# Substitutions in a minibinder against ribosomal protein bL21

The target was bL21, a protein of the large ribosomal subunit, from a Chloroflexota bacterium. The binding site lay across its β-strands and adjoining loops.

Target sequence: MYAIIRSGGKQYRVREGDRINVDQIDLPAGSDVILDEVLIIEEDAQTKVGTPLVNGASVSATIEAHIRDKKVTYFHYKSKTRQKRMRGHRQHLTSLQINTITTG

Starting binder, 86 residues: EKILDVEIDGYLFRLAANPYKDDDGNLRYPIFILAYDKDGTEIISFAYLIYQDGKIVDANYDNMDPEIKKLFDEDRIQSLIEELLQ

Here is the predicted structure of the unmutated complex.
């Protein structure tokens, strides 16, 4: 069984027990969250497609960490990015442990 | 809702749609392309498209492996959507 959820305008495939990285959620690490924008539930051969959300479906998750985007390109960019103004495009991610998928 | 299963290059795909009206009253066809592993048991990639007025008006392939995505040129996608919605 899996779900496709929408978080931060992006879509993610999840199963119970997965760990995924999503765009930042502004809650502390250790927080429990309910992800209620479920677009698809698939269980066995059955696909339940939302209009656009599947009614009564949700995903329970725990925030485990907040991760800064660290595209370290030093392997290929010897002196190209010599400075630290990298910056207009830091991506802040939140690591979620997926606990339970409720199918509605 | 509408489901179409198809095999391409040894991969199983499921196209799934459930049309709805948006807040402006427009009929939209959100279409998921679900790619399964070679055993057909796990989804390994997916795409999300919006089909409206006979054409794809938005597409998100960020979650599709490039090797799998190259199996879907625009003509193939259009044909599969038309078959799905018949």
């Amino acid at each position: 069984m899996y779900a496709i959820i929408r978080s931060g305008g992006k879509q993610y495939r999840v199963r119970e027990g997965d760990r995924i990285n999503v765009d930042q959620i502004d809650l502390p690490a250790g927080s429990d969250v309910i992800l209620d924008e479920v677009l698809i539930i698939e269980e066995d051969a059955q696909t339940k497609v939302g209009t656009p959300l599947v009614n009564g479906a949700s995903v329970s998750a725990t925030i485990e960490a907040h991760i800064r985007d660290k595209k370290v390109t030093y392997f290929h960019y010897k002196s190209k990015t010599r400075q630290k103004r990298m910056r207009g495009h830091r991506q802040h991610l939140t690591s979620l442990q997926i606990n339970t998928i409720t199918t509605g | 809702e509408k489901i179409l299963d198809v095999e391409i290059d040894g991969y199983l795909f499921r196209l799934a749609a459930n049309p709805y009206k948006d807040d402006d009253g427009n009929l939209r066809y959100p279409i998921f392309i679900l790619a399964y592993d070679k055993d057909g048991t796990e989804i390994i990639s997916f795409a999300y498209l919006i089909y409206q007025d006979g054409k794809i008006v938005d597409a998100n392939y960020d979650n599709m492996d490039p090797e799998i995505k190259k199996l879907f040129d625009e003509d193939r996608i259009q044909s599969l959507i038309e078959e799905l919605l018949q």

All structures and binding changes here were computed, not observed in experiments. Each variant was made from, and compared with, the current lead, the best design up to that point.

## E1K

Binder E1, in the terminal loop, hydrogen-bonded to the backbone of target V49. With E1K, predicted affinity worsened. No reliable binding arrangement emerged, perhaps because lysine brought positive charge near target K48. E1 stayed.

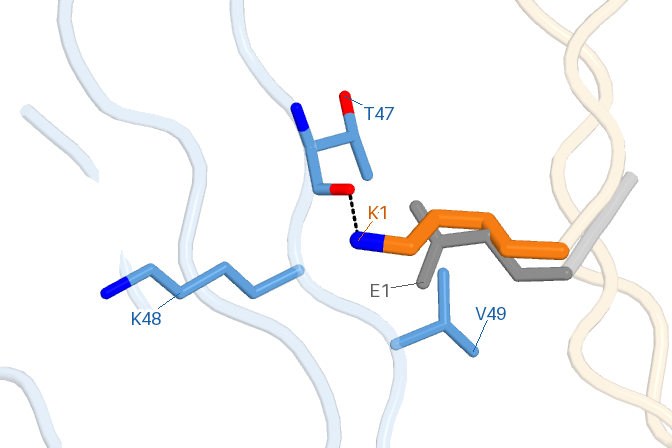
E1K near target T47, K48 and V49, with the old side chain gray, the new one orange and target residues blue. In every panel, a dashed line is a polar contact in that particular model; some don't hold up in repeat predictions, and the text doesn't count them.

## E1Q

For E1Q, at the same position facing target V49, the model expected binding to rise. Q1 hydrogen-bonded to the backbones of target T47 and V49 and rested against V49. An amide can both donate and accept hydrogen bonds, which probably suited this exposed backbone. This became the current lead.

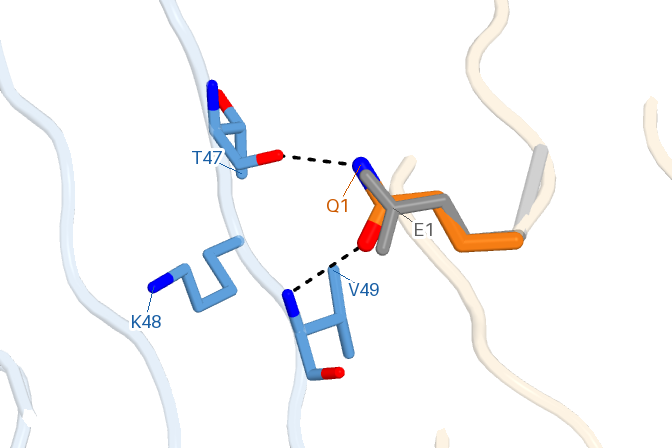
E1Q beside target T47, K48 and V49.

## I3Y

Binder I3, in strand 1, lay against target T47. One would expect the I3Y variant to bind more weakly than the current lead. Tyrosine also touched T47, so the contacts did not explain the loss. I3 stayed.

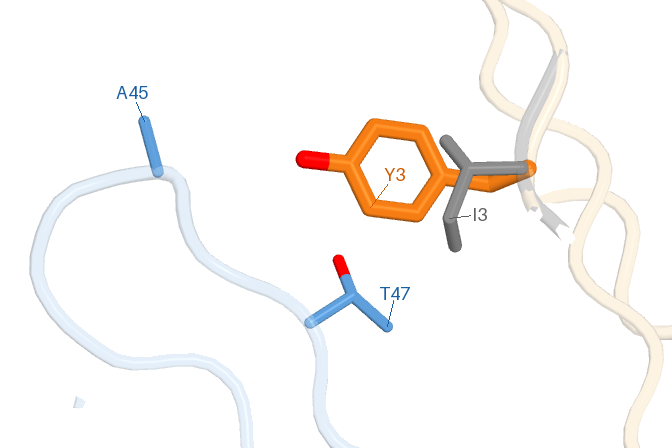
I3Y near target A45 and T47, with the old binder overlaid on the new pose.

## R14N and L34M

In strand 2, binder R14 formed a salt bridge with target E42 and hydrogen bonds to T47 and the A45 backbone. Binder L34, in strand 3, touched target I40. Predicted affinity worsened greatly, and the pose became uncertain. Asparagine lacks arginine's reach and charge, but either substitution could have been responsible. Neither was kept.

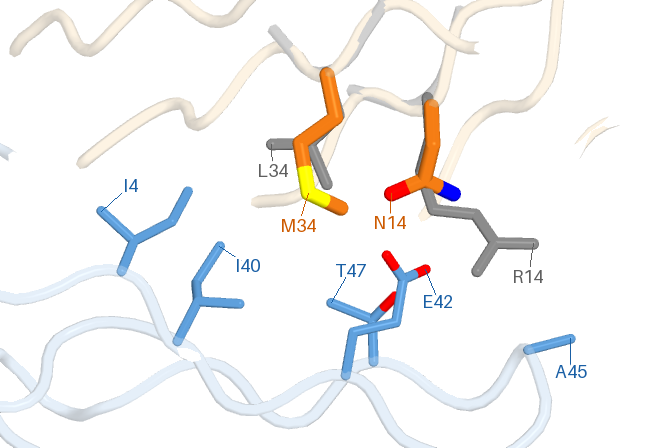
R14N and L34M overlaid on the earlier pose, near target I40, E42, A45 and T47.

## A16Q, Y36H, N60I and N63I

Binder A16 grazed target T47 and V49, Y36 hydrogen-bonded to target E42, and N60 and N63 hydrogen-bonded to target Q11. The model expected binding to fall sharply and found no dependable pose. Isoleucine side chains cannot replace the asparagines' hydrogen bonds, one possible cause among several. The variant was dropped.

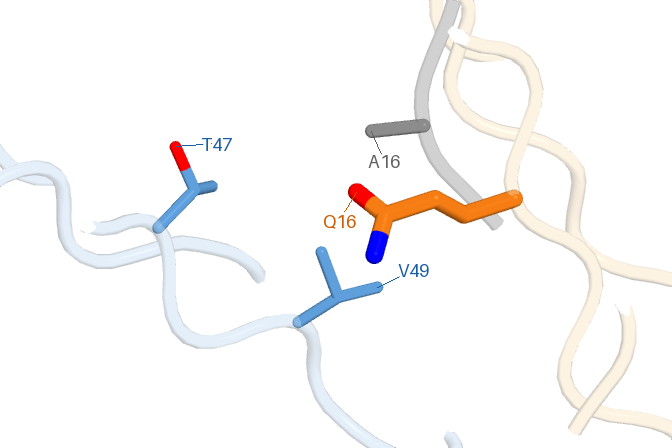
A16Q beside target T47 and V49.

## F46N

Binder F46, in strand 4, nestled among target I4, Q11, Y12 and R13. One would expect F46N to bind far more weakly, and it could not be placed with confidence. Small, polar asparagine probably could not replace the ring's broad nonpolar surface. F46 stayed.

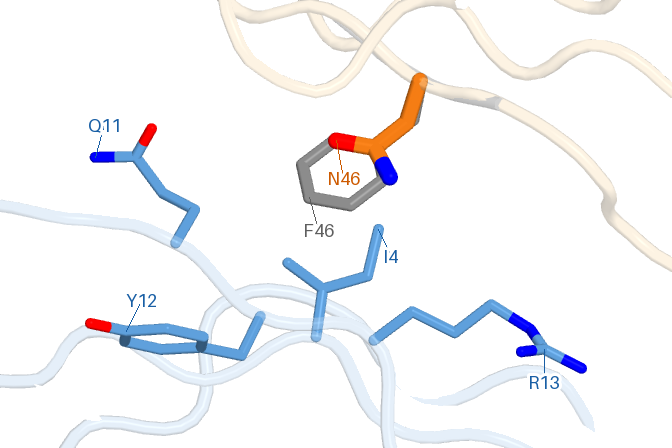
F46N overlaid on the earlier pose, among target I4, Q11, Y12 and R13.

## E42P and I44E

Within one binder loop, E42 formed salt bridges with target R13 and R15, while I44 had no steady partner. Predicted affinity improved. P42 lay against target Y2, and E44 brushed target R13. The old salt bridges disappeared, as did binder R14's bridge to target E42 and binder I43's backbone bond to target R13. Nonpolar contact or a stiffer loop may have outweighed these losses, though neither substitution was tested alone. Both entered the current lead.

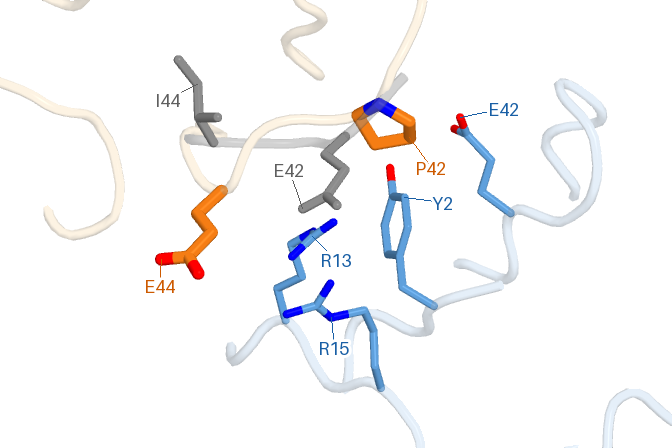
E42P and I44E near target Y2, R13 and R15.

## L34F, E44D, F46A and Y48F

Binder L34 touched target I40, E44 brushed target R13, F46 filled the patch around target I4, and Y48 met target Q11. The model expected binding to fall steeply, with no trustworthy pose. Losing the F46 ring was a plausible cause, given F46N, but was not isolated here. Nothing was carried forward.

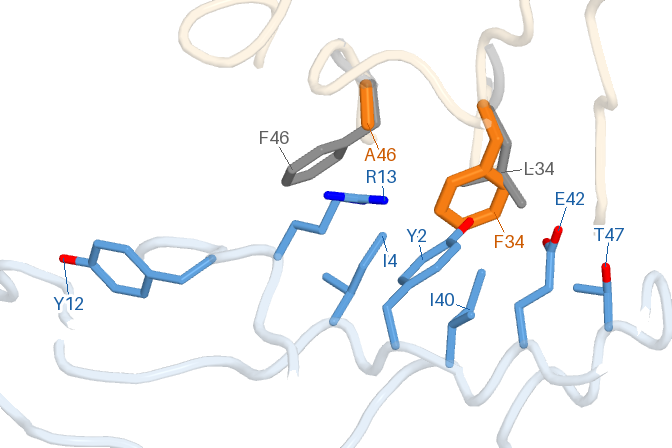
L34F and F46A overlaid on the earlier pose, near target I4, Y12, R13 and I40.

## Y48S

Binder Y48, in strand 4, leaned on target Q11. One would expect Y48S to bind about as tightly as the current lead. Serine hydrogen-bonded to Q11 while binder N60 lost its bond to that residue, suggesting a roughly even exchange. Y48 stayed.

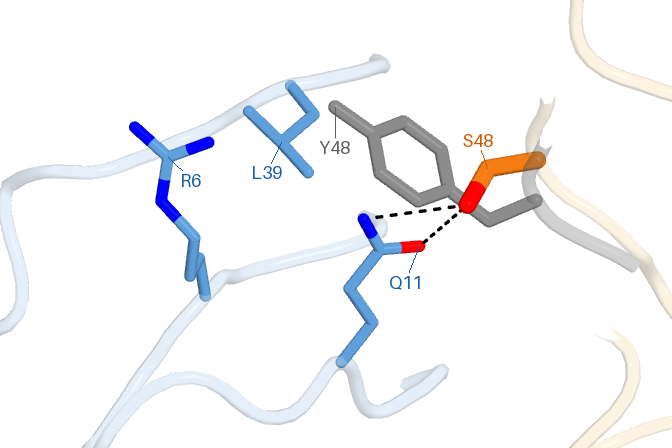
Y48S near target R6, Q11 and L39.

## P19A, P30I, Y36R and D65E

Binder P19 grazed target T51, Y36 touched and hydrogen-bonded to target E42, and P30 and D65 had no steady partners. Predicted affinity improved. In strand 3, I30 reached target L39 and P52, and R36 formed a salt bridge with target E42. Binder Y48 also gained contact with L39, although Q1 no longer rested against target V49. A19 and E65 changed no contacts of their own, so the added hydrophobic contact and charge pairing were the likelier contributors. All four entered the current lead.

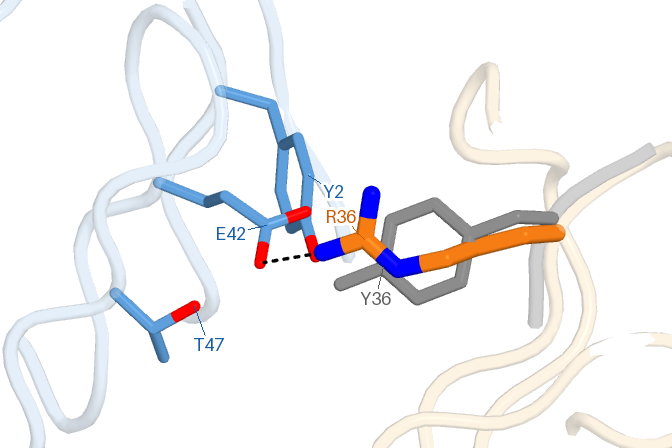
Y36R near target Y2, E42 and T47.

## L34F, R36E, E44L and Y48L

Binder L34 touched target I40, R36 paired with target E42, E44 brushed target R13, and Y48 met target Q11 and L39. The model expected binding to fall sharply. F34 reached target Y2, I4 and I40, and L44 lay against R13, but E36 lost its partner, L48 lost L39, and binder I30, P42 and F46 each lost some contact. Placing an acid opposite target E42 may have contributed. The variant was dropped.

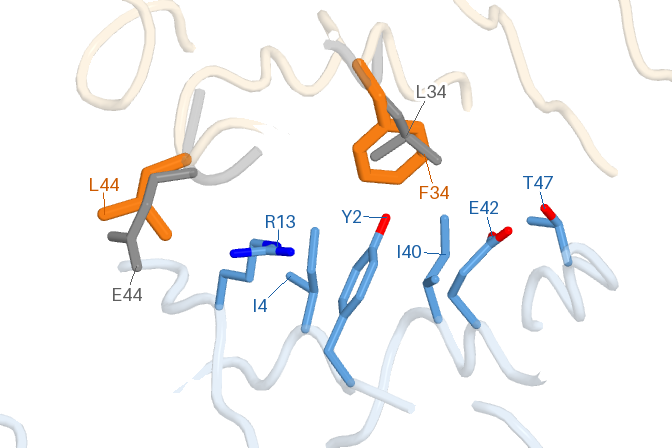
L34F and E44L near target Y2, I4, R13 and I40.

## A17W, L34V, F46D and Y48H

Binder A17 grazed target V49, while L34, F46 and Y48 covered target I40, I4, Q11 and neighboring residues. One would expect this variant to bind much more weakly. The pose shifted, rearranging binder N18's backbone partners. D46 formed a salt bridge with target R13, but W17, V34 and H48 made only glancing contacts. The charge pair apparently could not offset the lost nonpolar coverage. The current lead stood.

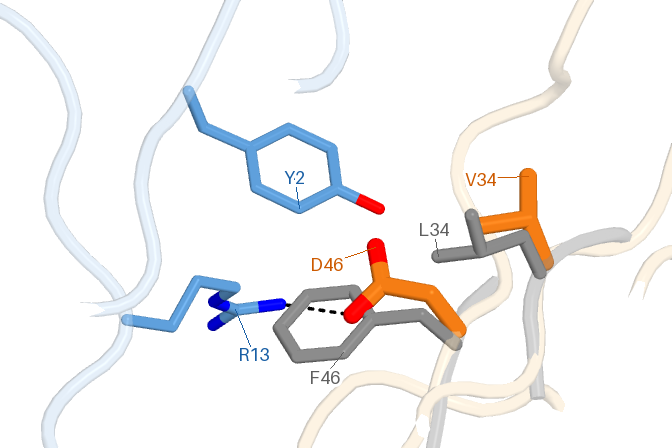
F46D and L34V near target Y2 and R13, with the old binder overlaid on the new pose.

## I30P, P42K, Y48M and E83K

Binder I30 touched target L39 and P52, P42 touched target Y2, and Y48 met target Q11 and L39. Binder E83, in helix 2, had no steady partner. Predicted affinity worsened. M48 preserved tyrosine's contacts, but P30 only skimmed target V49 and G50, and K42 sat near the like-charged target R15. Repulsion and poorer hydrophobic contact may have outweighed new polar bonds to target R13 and R15. None was kept.

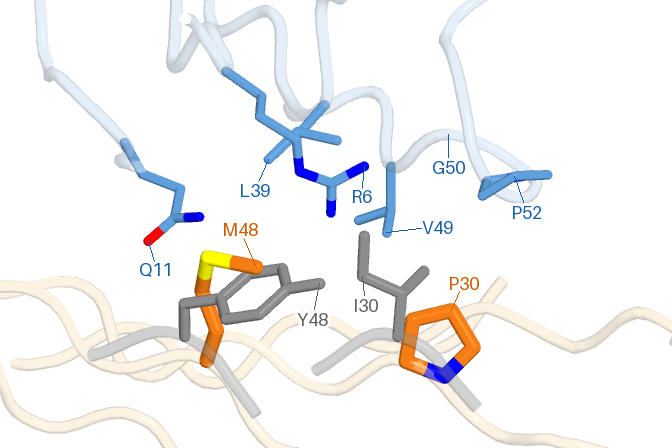
Y48M and I30P near target Q11, L39, V49 and P52.

## R14E, F32V, F46M and N60Q

Binder R14 hydrogen-bonded to target A45 and T47, and N60 to target Q11. Binder F32 covered target I4, L39, I40 and V49, with F46 also meeting I4. The model expected binding to fall steeply and gave no reliable pose. Removing both rings probably eroded the hydrophobic center, although the polar substitutions could also have mattered. The variant was dropped.

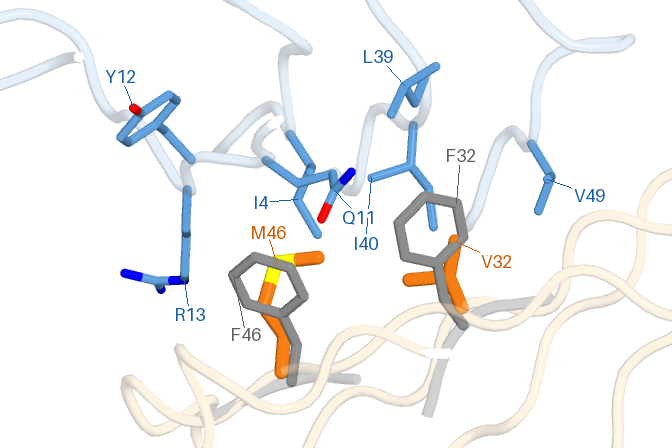
F46M and F32V overlaid on the earlier pose, near target I4, Y12, L39 and I40.

## Y48S and L84A

Binder Y48 met target Q11 and L39, while L84, in helix 2, had no steady partner. One would expect this variant to bind about as tightly as the current lead. S48 hydrogen-bonded to Q11, perhaps offsetting contacts lost by binder I3, I30 and F46. A84 remained off the interface. Neither was kept.

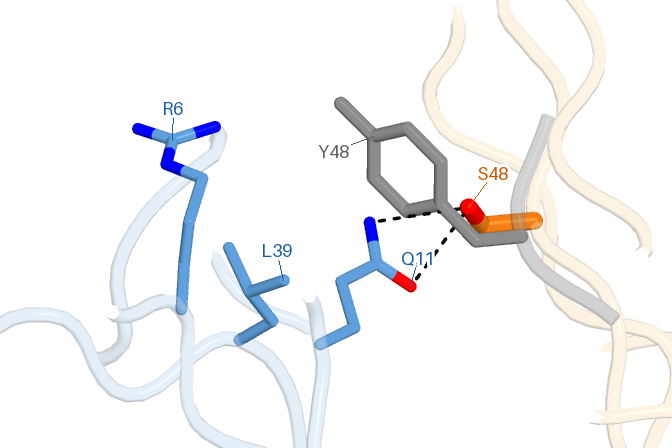
Y48S beside target R6, Q11 and L39.

## I31V and Y48S

Binder I31, in strand 3, had no steady partner, and Y48 met target Q11 and L39. Predicted affinity was essentially maintained. S48 again took over from binder N60 in bonding to Q11, while I30 and F46 lost some contact, suggesting another balanced trade. V31 gained no partner. The current lead stood.

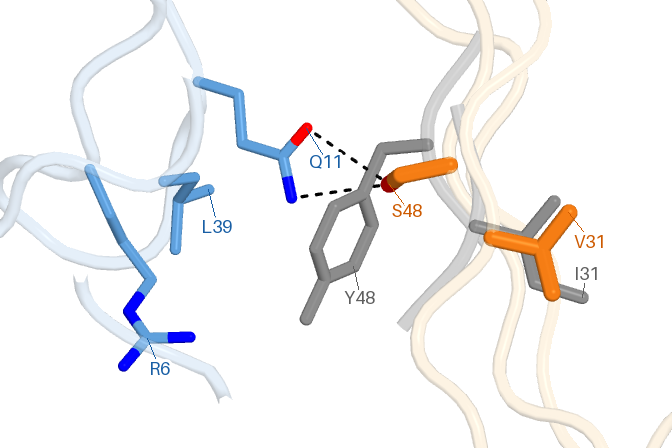
Y48S and I31V, with target R6, Q11 and L39.

## What the predictions favor

The best design carried E1Q, P19A, P30I, Y36R, E42P, I44E and D65E. It was predicted to bind far better than the starting design, with a confidently modelled interface.

Final binder: QKILDVEIDGYLFRLAANAYKDDDGNLRYIIFILARDKDGTPIESFAYLIYQDGKIVDANYDNMEPEIKKLFDEDRIQSLIEELLQ

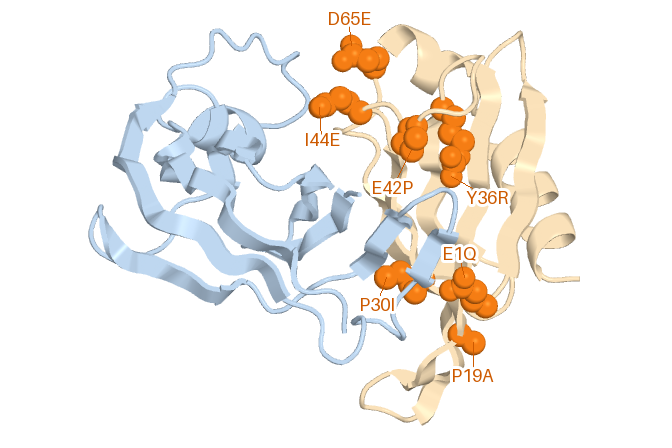
The final complex, with the target pale blue, the binder pale orange and substituted side chains as orange spheres.

The predictions favor a nonpolar center over target I4, L39, I40 and P52, supplied by binder I30, F32, L34 and F46, with P42 against target Y2 and Y20 against target T51 and P52. The evidence is clearest for F46, whose replacement alone was very costly.

Around that center, they favor hydrogen-bonding side chains: binder Q1, R14 and N18 along the target's A45 to V49 stretch, and N60 and N63 at target Q11. A positive residue at binder position 36 appears to suit target E42. Position 48 accepts tyrosine or serine about equally.

They disfavor lysine at binder position 1, tyrosine at 3 and loss of the ring at 46. More tentatively, because these came with other substitutions, they disfavor shrinking binder F32, replacing R14, an acid at 36 and a positive charge at 42.